# Designing a minibinder against YtrE

YtrE is the ATP-binding protein of a bacterial ABC transporter. The sequence used here may be just one domain of it.

Target: MFNLIPVLNAFENVEMPLLLTRLSKAQRRKHVETALELVGLADRMKHYPRQLSGGQEQRVAIARALVNDPSILLCDEPTGDLDRESANEIMGLIQRLSNEQNKTVLMVTHDPVAAKCADSVLHLEKGVLIEAVSPPEA

The site is a set of largely hydrophobic β-strands bordered by loops and helices. The 65-residue binder meets it with an N-terminal strand and two helices.

Starting binder: MYVAPPNIKNPEAAFRVFEAYMLERIRNAKGEEELRDNIATLASVRRWFEPLIRRWRRRRRRAHQ

Predicted structure:
Amino acid sequence: MFNLIPVLNAFENVEMPLLLTRLSKAQRRKHVETALELVGLADRMKHYPRQLSGGQEQRVAIARALVNDPSILLCDEPTGDLDRESANEIMGLIQRLSNEQNKTVLMVTHDPVAAKCADSVLHLEKGVLIEAVSPPEA
Amino acid sequence: MYVAPPNIKNPEAAFRVFEAYMLERIRNAKGEEELRDNIATLASVRRWFEPLIRRWRRRRRRAHQ
């Protein structure tokens, strides 16, 4: 689940982590707008979660995670409730964020297609590391 | 489950993020099997990160000499 707050629109959901900071209202707005632009939802800021597709809800959740400009991004089942086409779009977004925004992305998933997009994969079953796969040395 | 690029810039910070996530899952586990699996997962991933963290700490010390 994306855990978006249903009574808040996309802008307000993404703004939530910034309310714990010393940023002014104007500064928070700039950060939220940038985060929503990065995930391709600049034109949906006033939409509520029920007005968004599952993929768009996931993009809002990603923007919320990005808004503090973290160097480490943890994605918990980012494609878990999405059809294959939407899942591929979310994985493309995550890869672009990693490459263009210089972020380390940690992903927890049971989706083998999503796992194939990673540079390194740890395969665990019942807490036991079965296989660790890294890309071939360049 | 997987990890982003093999050349993780700050593996200590990355593991702390994963650890916090796993501790919350352990706190909220809904049964003995889920609890045991999550604890084992955290232990396995910690062991995987340990050599990366050690190498990163050595490189960091040399960079700051």

All structures and effects on binding below are a prediction model's plausible guesses, and none has been measured. Each mutant is made from the current lead, initially the starting binder, and compared with it. Substitutions carry forward only when a mutant becomes the lead.

## S44D

S44D lowers predicted affinity sharply. On binder helix 2, S44 hydrogen-bonds to the backbone of target G127. Aspartate cannot donate a hydrogen bond as serine does, and its charge may be unwelcome near backbone carbonyls. This is an inference, since the mutant has no reliable modelled placement.

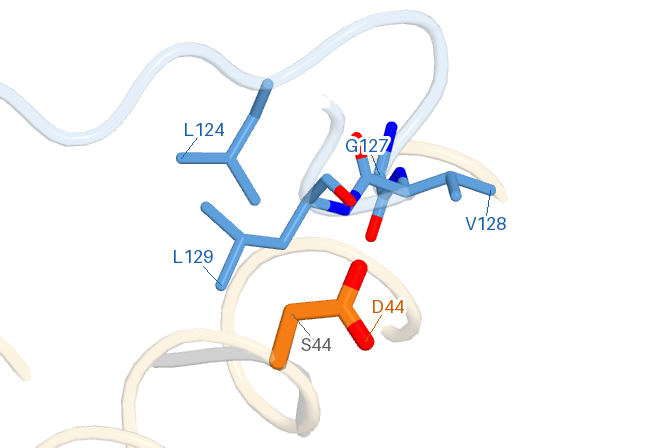
S44D overlaid on the lead's pose near target G127 and V128, with the old side chain gray, the new one orange and target residues blue. Here and below, any dashes link polar atoms that lie close in one sampled model; the text goes by what most predictions agree on, which may be fewer bonds.

## A4G

With A4G, predicted affinity is about the same. A4, on the binder strand, only grazes target V105, D119 and S120. Glycine gains a backbone hydrogen bond with V105, while binder V45 loses its packing against target L124, so the changes may cancel.

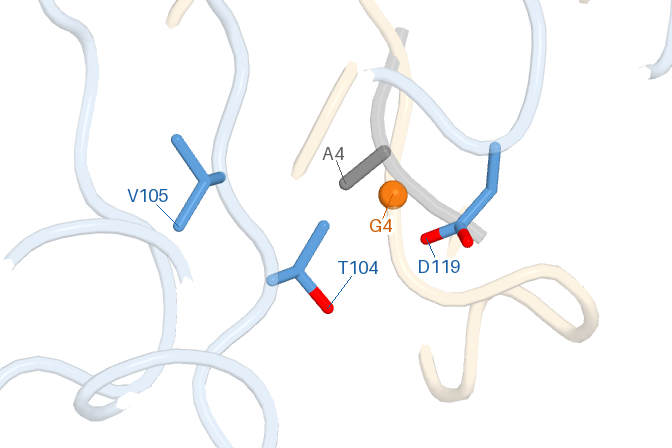
A4G beside target T104, V105 and D119.

## A40S

A40S leaves predicted affinity essentially unchanged. The helix 2 alanine rests against target G127, and serine keeps that contact while adding a hydrogen bond to its backbone. Such a bond may merely repay the cost of taking the hydroxyl out of water.

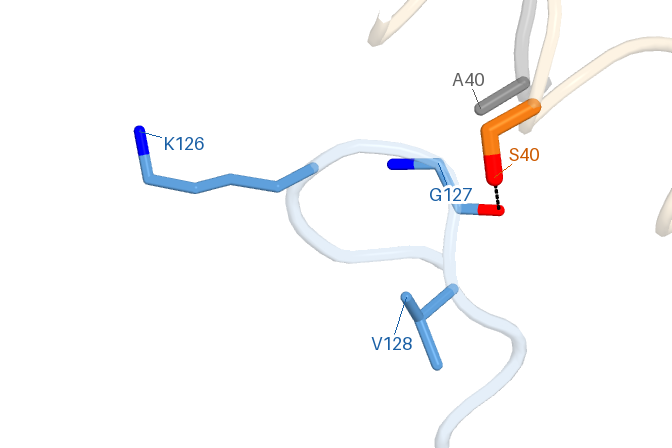
A40S beside target K126, G127 and V128.

## A4K/N10D/F18S

Predicted affinity is much lower for A4K/N10D/F18S. The original residues, in the strand, loop and helix 1 respectively, touch the target only lightly, and the mutant cannot be placed with confidence. The new charges may fit poorly, or losing phenylalanine may loosen the binder's fold, but the contacts do not settle it.

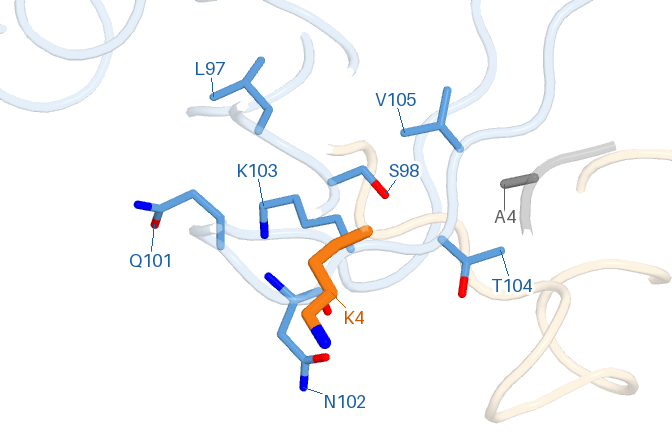
A4K overlaid on the lead's pose near target S98, T104 and V105.

## P5V/D37Q/V45D

P5V/D37Q/V45D gives far lower predicted affinity and no dependable pose. In the lead, P5 lies against target D119, D37 against target K126, and V45 against target L124. Putting a carboxylate beside that leucine is a likely cost, though the three effects cannot be separated.

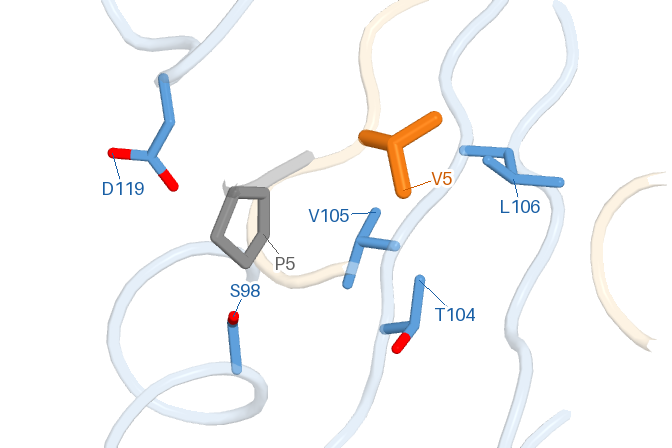
P5V overlaid on the lead's pose near target V105, L106 and D119.

## I8L/F18G/V45M

For I8L/F18G/V45M, predicted affinity falls steeply, and the complex becomes uncertain. Binder I8 originally brushes target T104, and F18 skims target L74, L106 and V108. Glycine may destabilize helix 1, while methionine may crowd the place where V45 meets target L124.

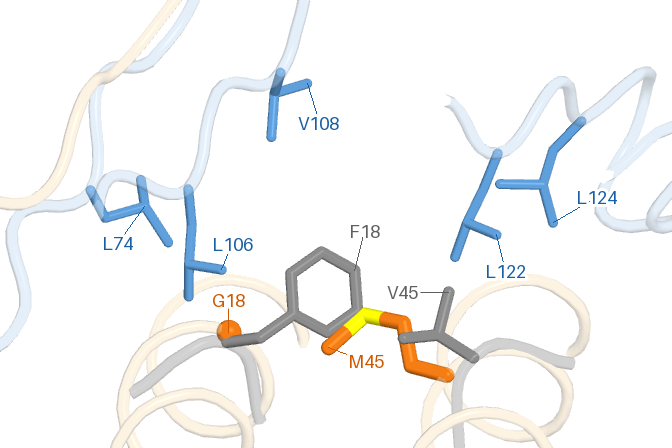
V45M and F18G overlaid on the lead's pose near target L74, L106, V108, L122 and L124.

## V17M/D37L/S44R

V17M/D37L/S44R is predicted to have much lower affinity, with no trustworthy placement. In the lead, V17 nestles among target I72, L74 and L106, while D37 and S44 meet the target's K126–G127 loop. Longer side chains at 17 and 44 may not fit, and leucine removes a negative charge beside the lysine.

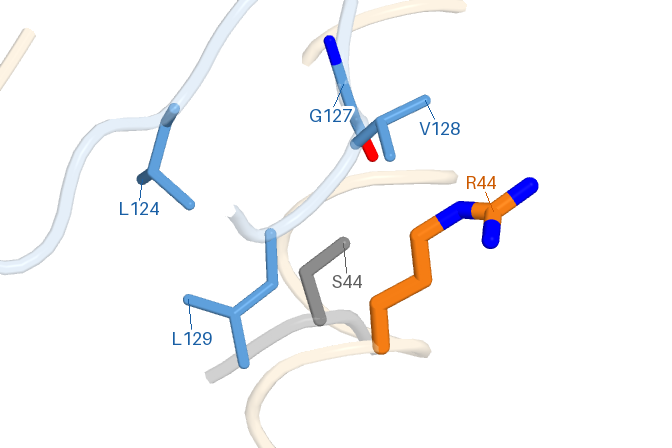
S44R near target L124, G127, V128 and L129.

## Y2I/Y21M/D37Y

A large drop in predicted affinity follows Y2I/Y21M/D37Y. Binder Y2 normally lies against target T109, A115 and V121, and Y21 covers target L74 and V108 while hydrogen-bonding to D76. The mutant's pose is unreliable, but losing both rings is a plausible cause, as is added bulk beside target K126.

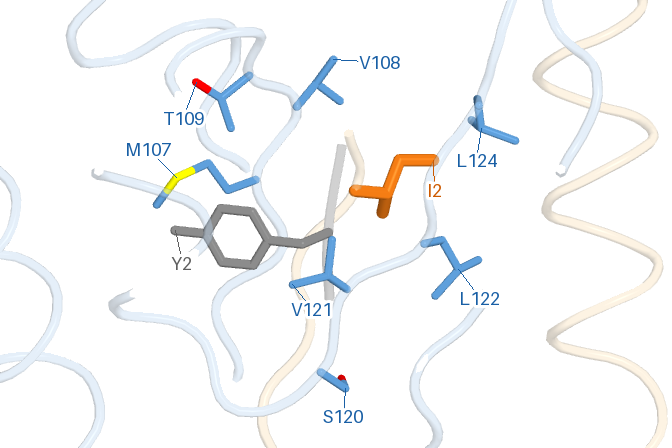
Y2I near target T109, V121 and L122.

## Y2A/A14Q/A40K

Y2A/A14Q/A40K also lowers predicted affinity greatly and leaves the docking in doubt. It removes the Y2 ring and puts long polar side chains where alanines sit against target L106 and G127. Lost packing and crowding could both contribute.

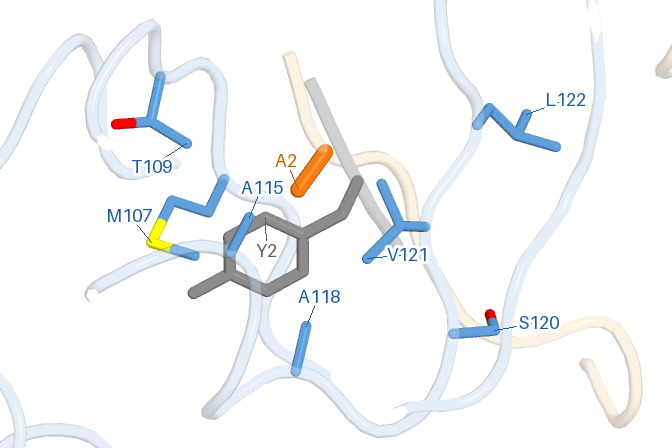
Y2A near target T109, A115 and V121.

## P5M

P5M gives much higher predicted affinity and becomes the current lead. P5 simply rests against target D119. Methionine packs against target L106 and S120 and forms backbone hydrogen bonds with D119 and S120. Its neighbors gain contacts too: Y2 with target D111, A4 with target A115, and P6 with target S98.

Proline lacks a backbone NH and restricts the chain's shape. Replacing it probably lets the strand pair more fully, with methionine adding hydrophobic contact. The earlier P5V also removes proline, but its companion substitutions could have hidden any benefit.

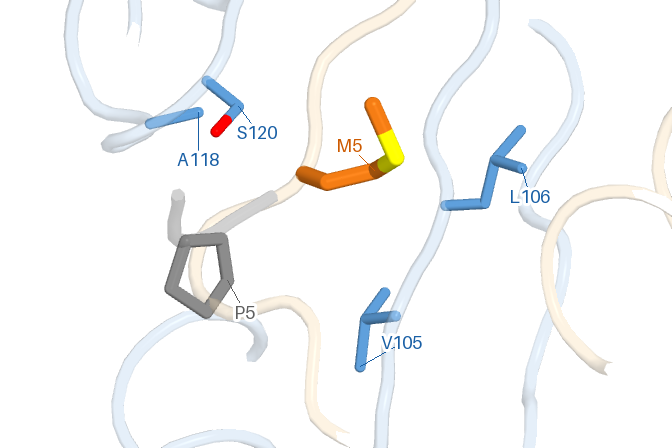
P5M near target V105, L106, A118 and S120, with the old binder overlaid on the new pose.

## E33S/T41Y/R55N

Predicted affinity is lower with E33S/T41Y/R55N, all on helix 2. Tyrosine keeps threonine's contact with target L124, reaches E125 and G127, and hydrogen-bonds to the K126 backbone. However, R55N removes a salt bridge to target E137, and E33S gives up a faint contact with K126. These losses may outweigh what the ring adds.

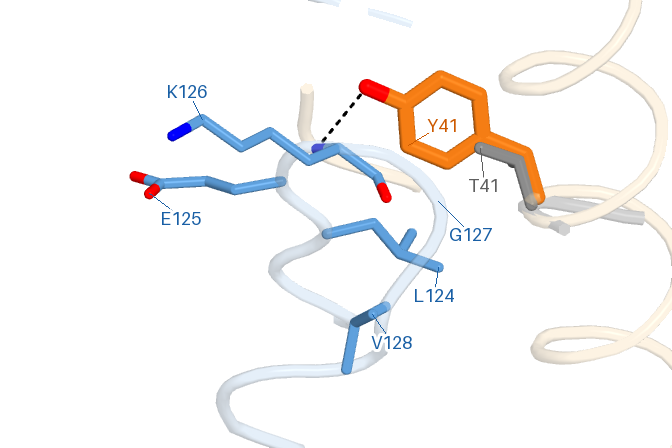
T41Y beside target L124, E125, K126 and G127.

## A4V/T41I/W48H

A4V/T41I/W48H reduces predicted affinity by a wide margin. Valine keeps alanine's contacts with target M107 and A115 and adds A118 and V121, but neighboring binder M5 loses its backbone bond to target D119. I41 only skims target L124, and H48 retains target L122 while losing tryptophan's reach to L129 and A132. A disturbed strand and thinner helix packing are both possible causes.

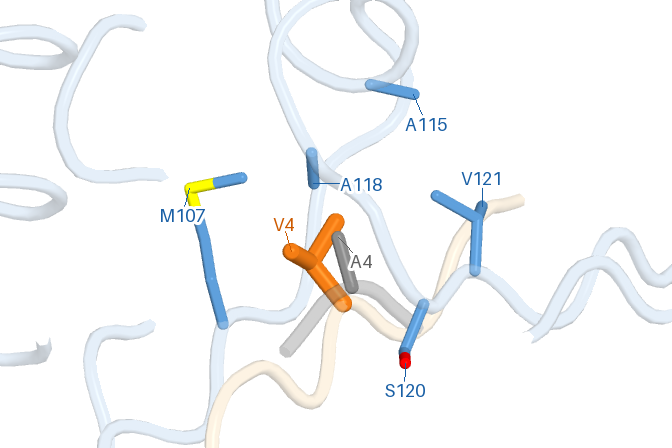
A4V among target M107, A115, A118 and V121.

## A4R

A4R lowers predicted affinity. Arginine preserves the contacts with target M107 and A115 and hydrogen-bonds to the A114 backbone. Binder N7 gains hydrogen bonds too, but M5 loses its bond to target D119, P6 leaves target S98, and A13 leaves target I72. Making room for arginine seems to shift the binder at a net cost.

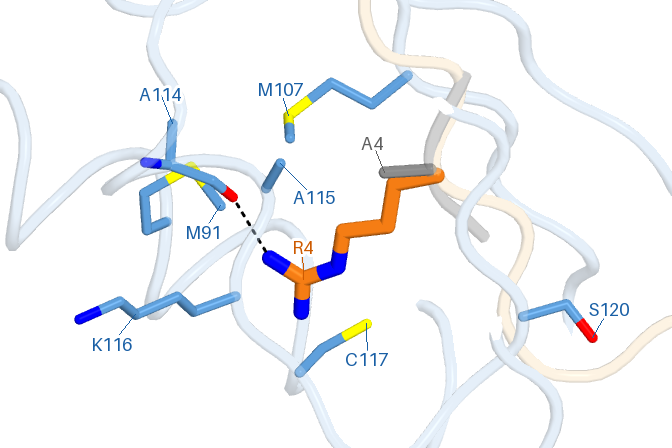
A4R near target M107, A114 and A115.

## E32P

E32P makes no appreciable difference to predicted affinity. Neither residue holds a contact with the target, and this part of helix 2 apparently tolerates proline.

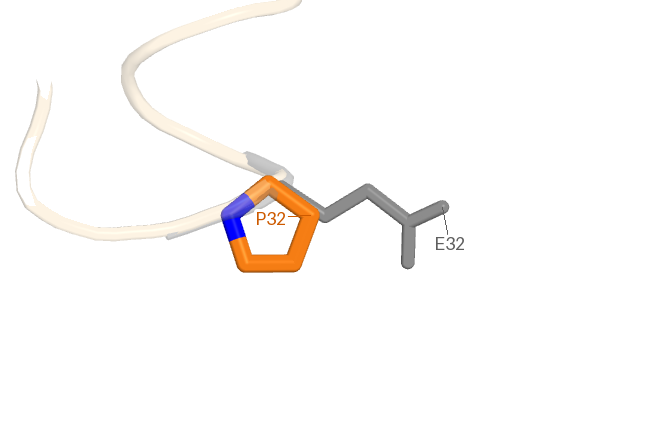
E32P, with no target residue close enough to draw.

## N7V/K9Q/V17T

Predicted affinity holds about level with N7V/K9Q/V17T. In the binder loop, V7 gains a hydrogen bond to target S98, and Q9 keeps one to target T104. Both use the binder's backbone, which may explain the tolerance for new side chains. T17, shaped much like valine, still meets target I72 and L74.

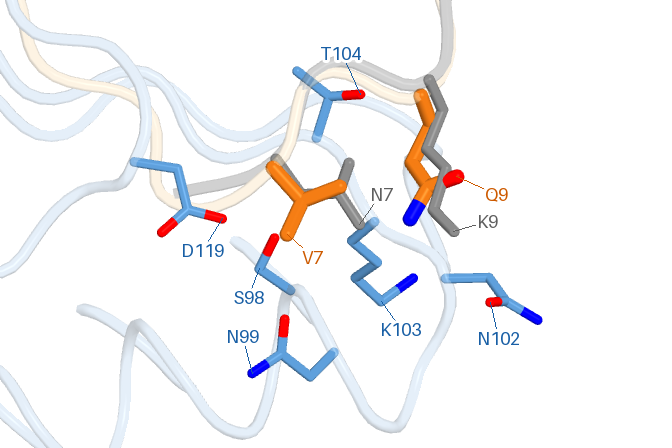
N7V and K9Q near target S98, N102 and T104.

## P6W/R16K/E33R

P6W/R16K/E33R has higher predicted affinity, and all three substitutions pass into the current lead. P6 contacts target S98 and V105, whereas tryptophan also reaches M91, I94, M107, C117 and A118. It hydrogen-bonds to target Q95 and the C117 backbone, and its own backbone pairs with V105. Nearby, binder N7 gains bonds to target N102 and K103, although binder A13 and W48 lose some packing.

Position 16 makes no lasting target contact before or after, and R33 brings a positive charge near target K126. Tryptophan filling a hydrophobic pocket is therefore an attractive explanation, but no mutant tests it alone.

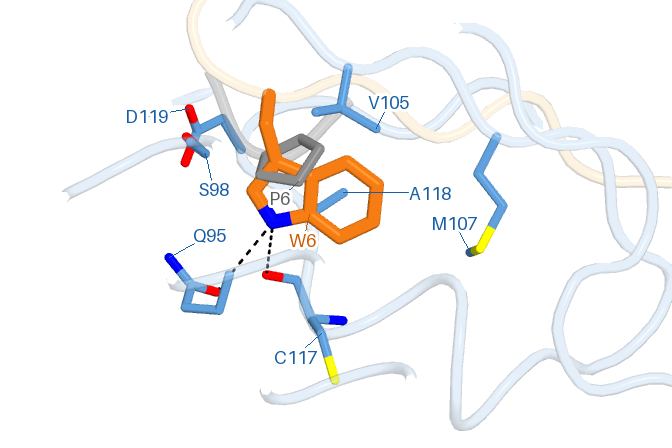
P6W among target Q95, S98, V105, M107 and C117.

## D37E

After D37E, predicted affinity is much the same, so the lead stands. Both acidic side chains lie against target K126 from helix 2, and the extra methylene appears to add little.

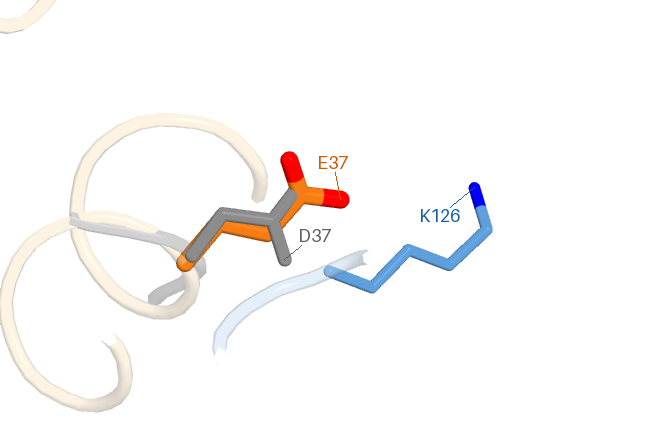
D37E beside target K126.

## The resulting design

The best design is P5M/P6W/R16K/E33R, with far higher predicted affinity than the starting binder.

Final binder: MYVAMWNIKNPEAAFKVFEAYMLERIRNAKGERELRDNIATLASVRRWFEPLIRRWRRRRRRAHQ

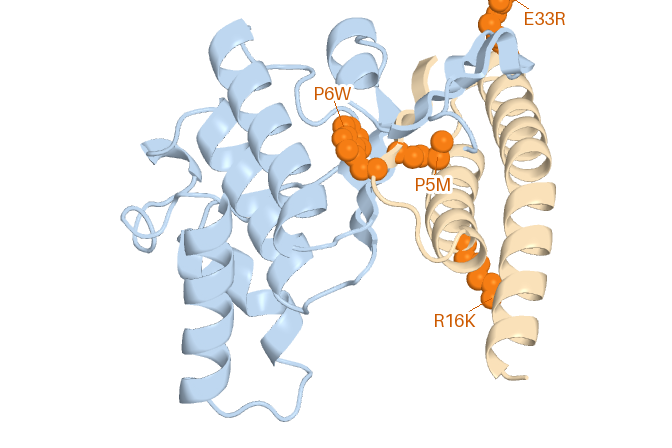
The final complex, with the target pale blue, the binder pale orange and the side chains of P5M/P6W/R16K/E33R as orange spheres.

## What YtrE wants from a binder

The predictions favor a strand at binder positions 1–6 whose backbone pairs with the target and whose side chains cover hydrophobic surface. Methionine in place of proline at 5 has the clearest support, while tryptophan at 6 is supported only in combination. Y2 packs broadly, and position 4 seems best kept small.

The helices supply the rest. A compact side chain at 17 and tyrosine at 21 cover the patch around target L74 and D76, while T41, V45 and W48 cover target L122 and L124. Beside the target's K126–G127 loop, the predictions accept either acidic residue at 37 and alanine or serine at 40, and strongly prefer serine to aspartate at 44.

They also disfavor arginine at 4 and, less certainly because the substitutions come in groups, removing the aromatic residues at 2, 18, 21 and 48 or charging position 45. Added contacts do not by themselves raise predicted affinity, particularly when the strand loses backbone pairing in exchange.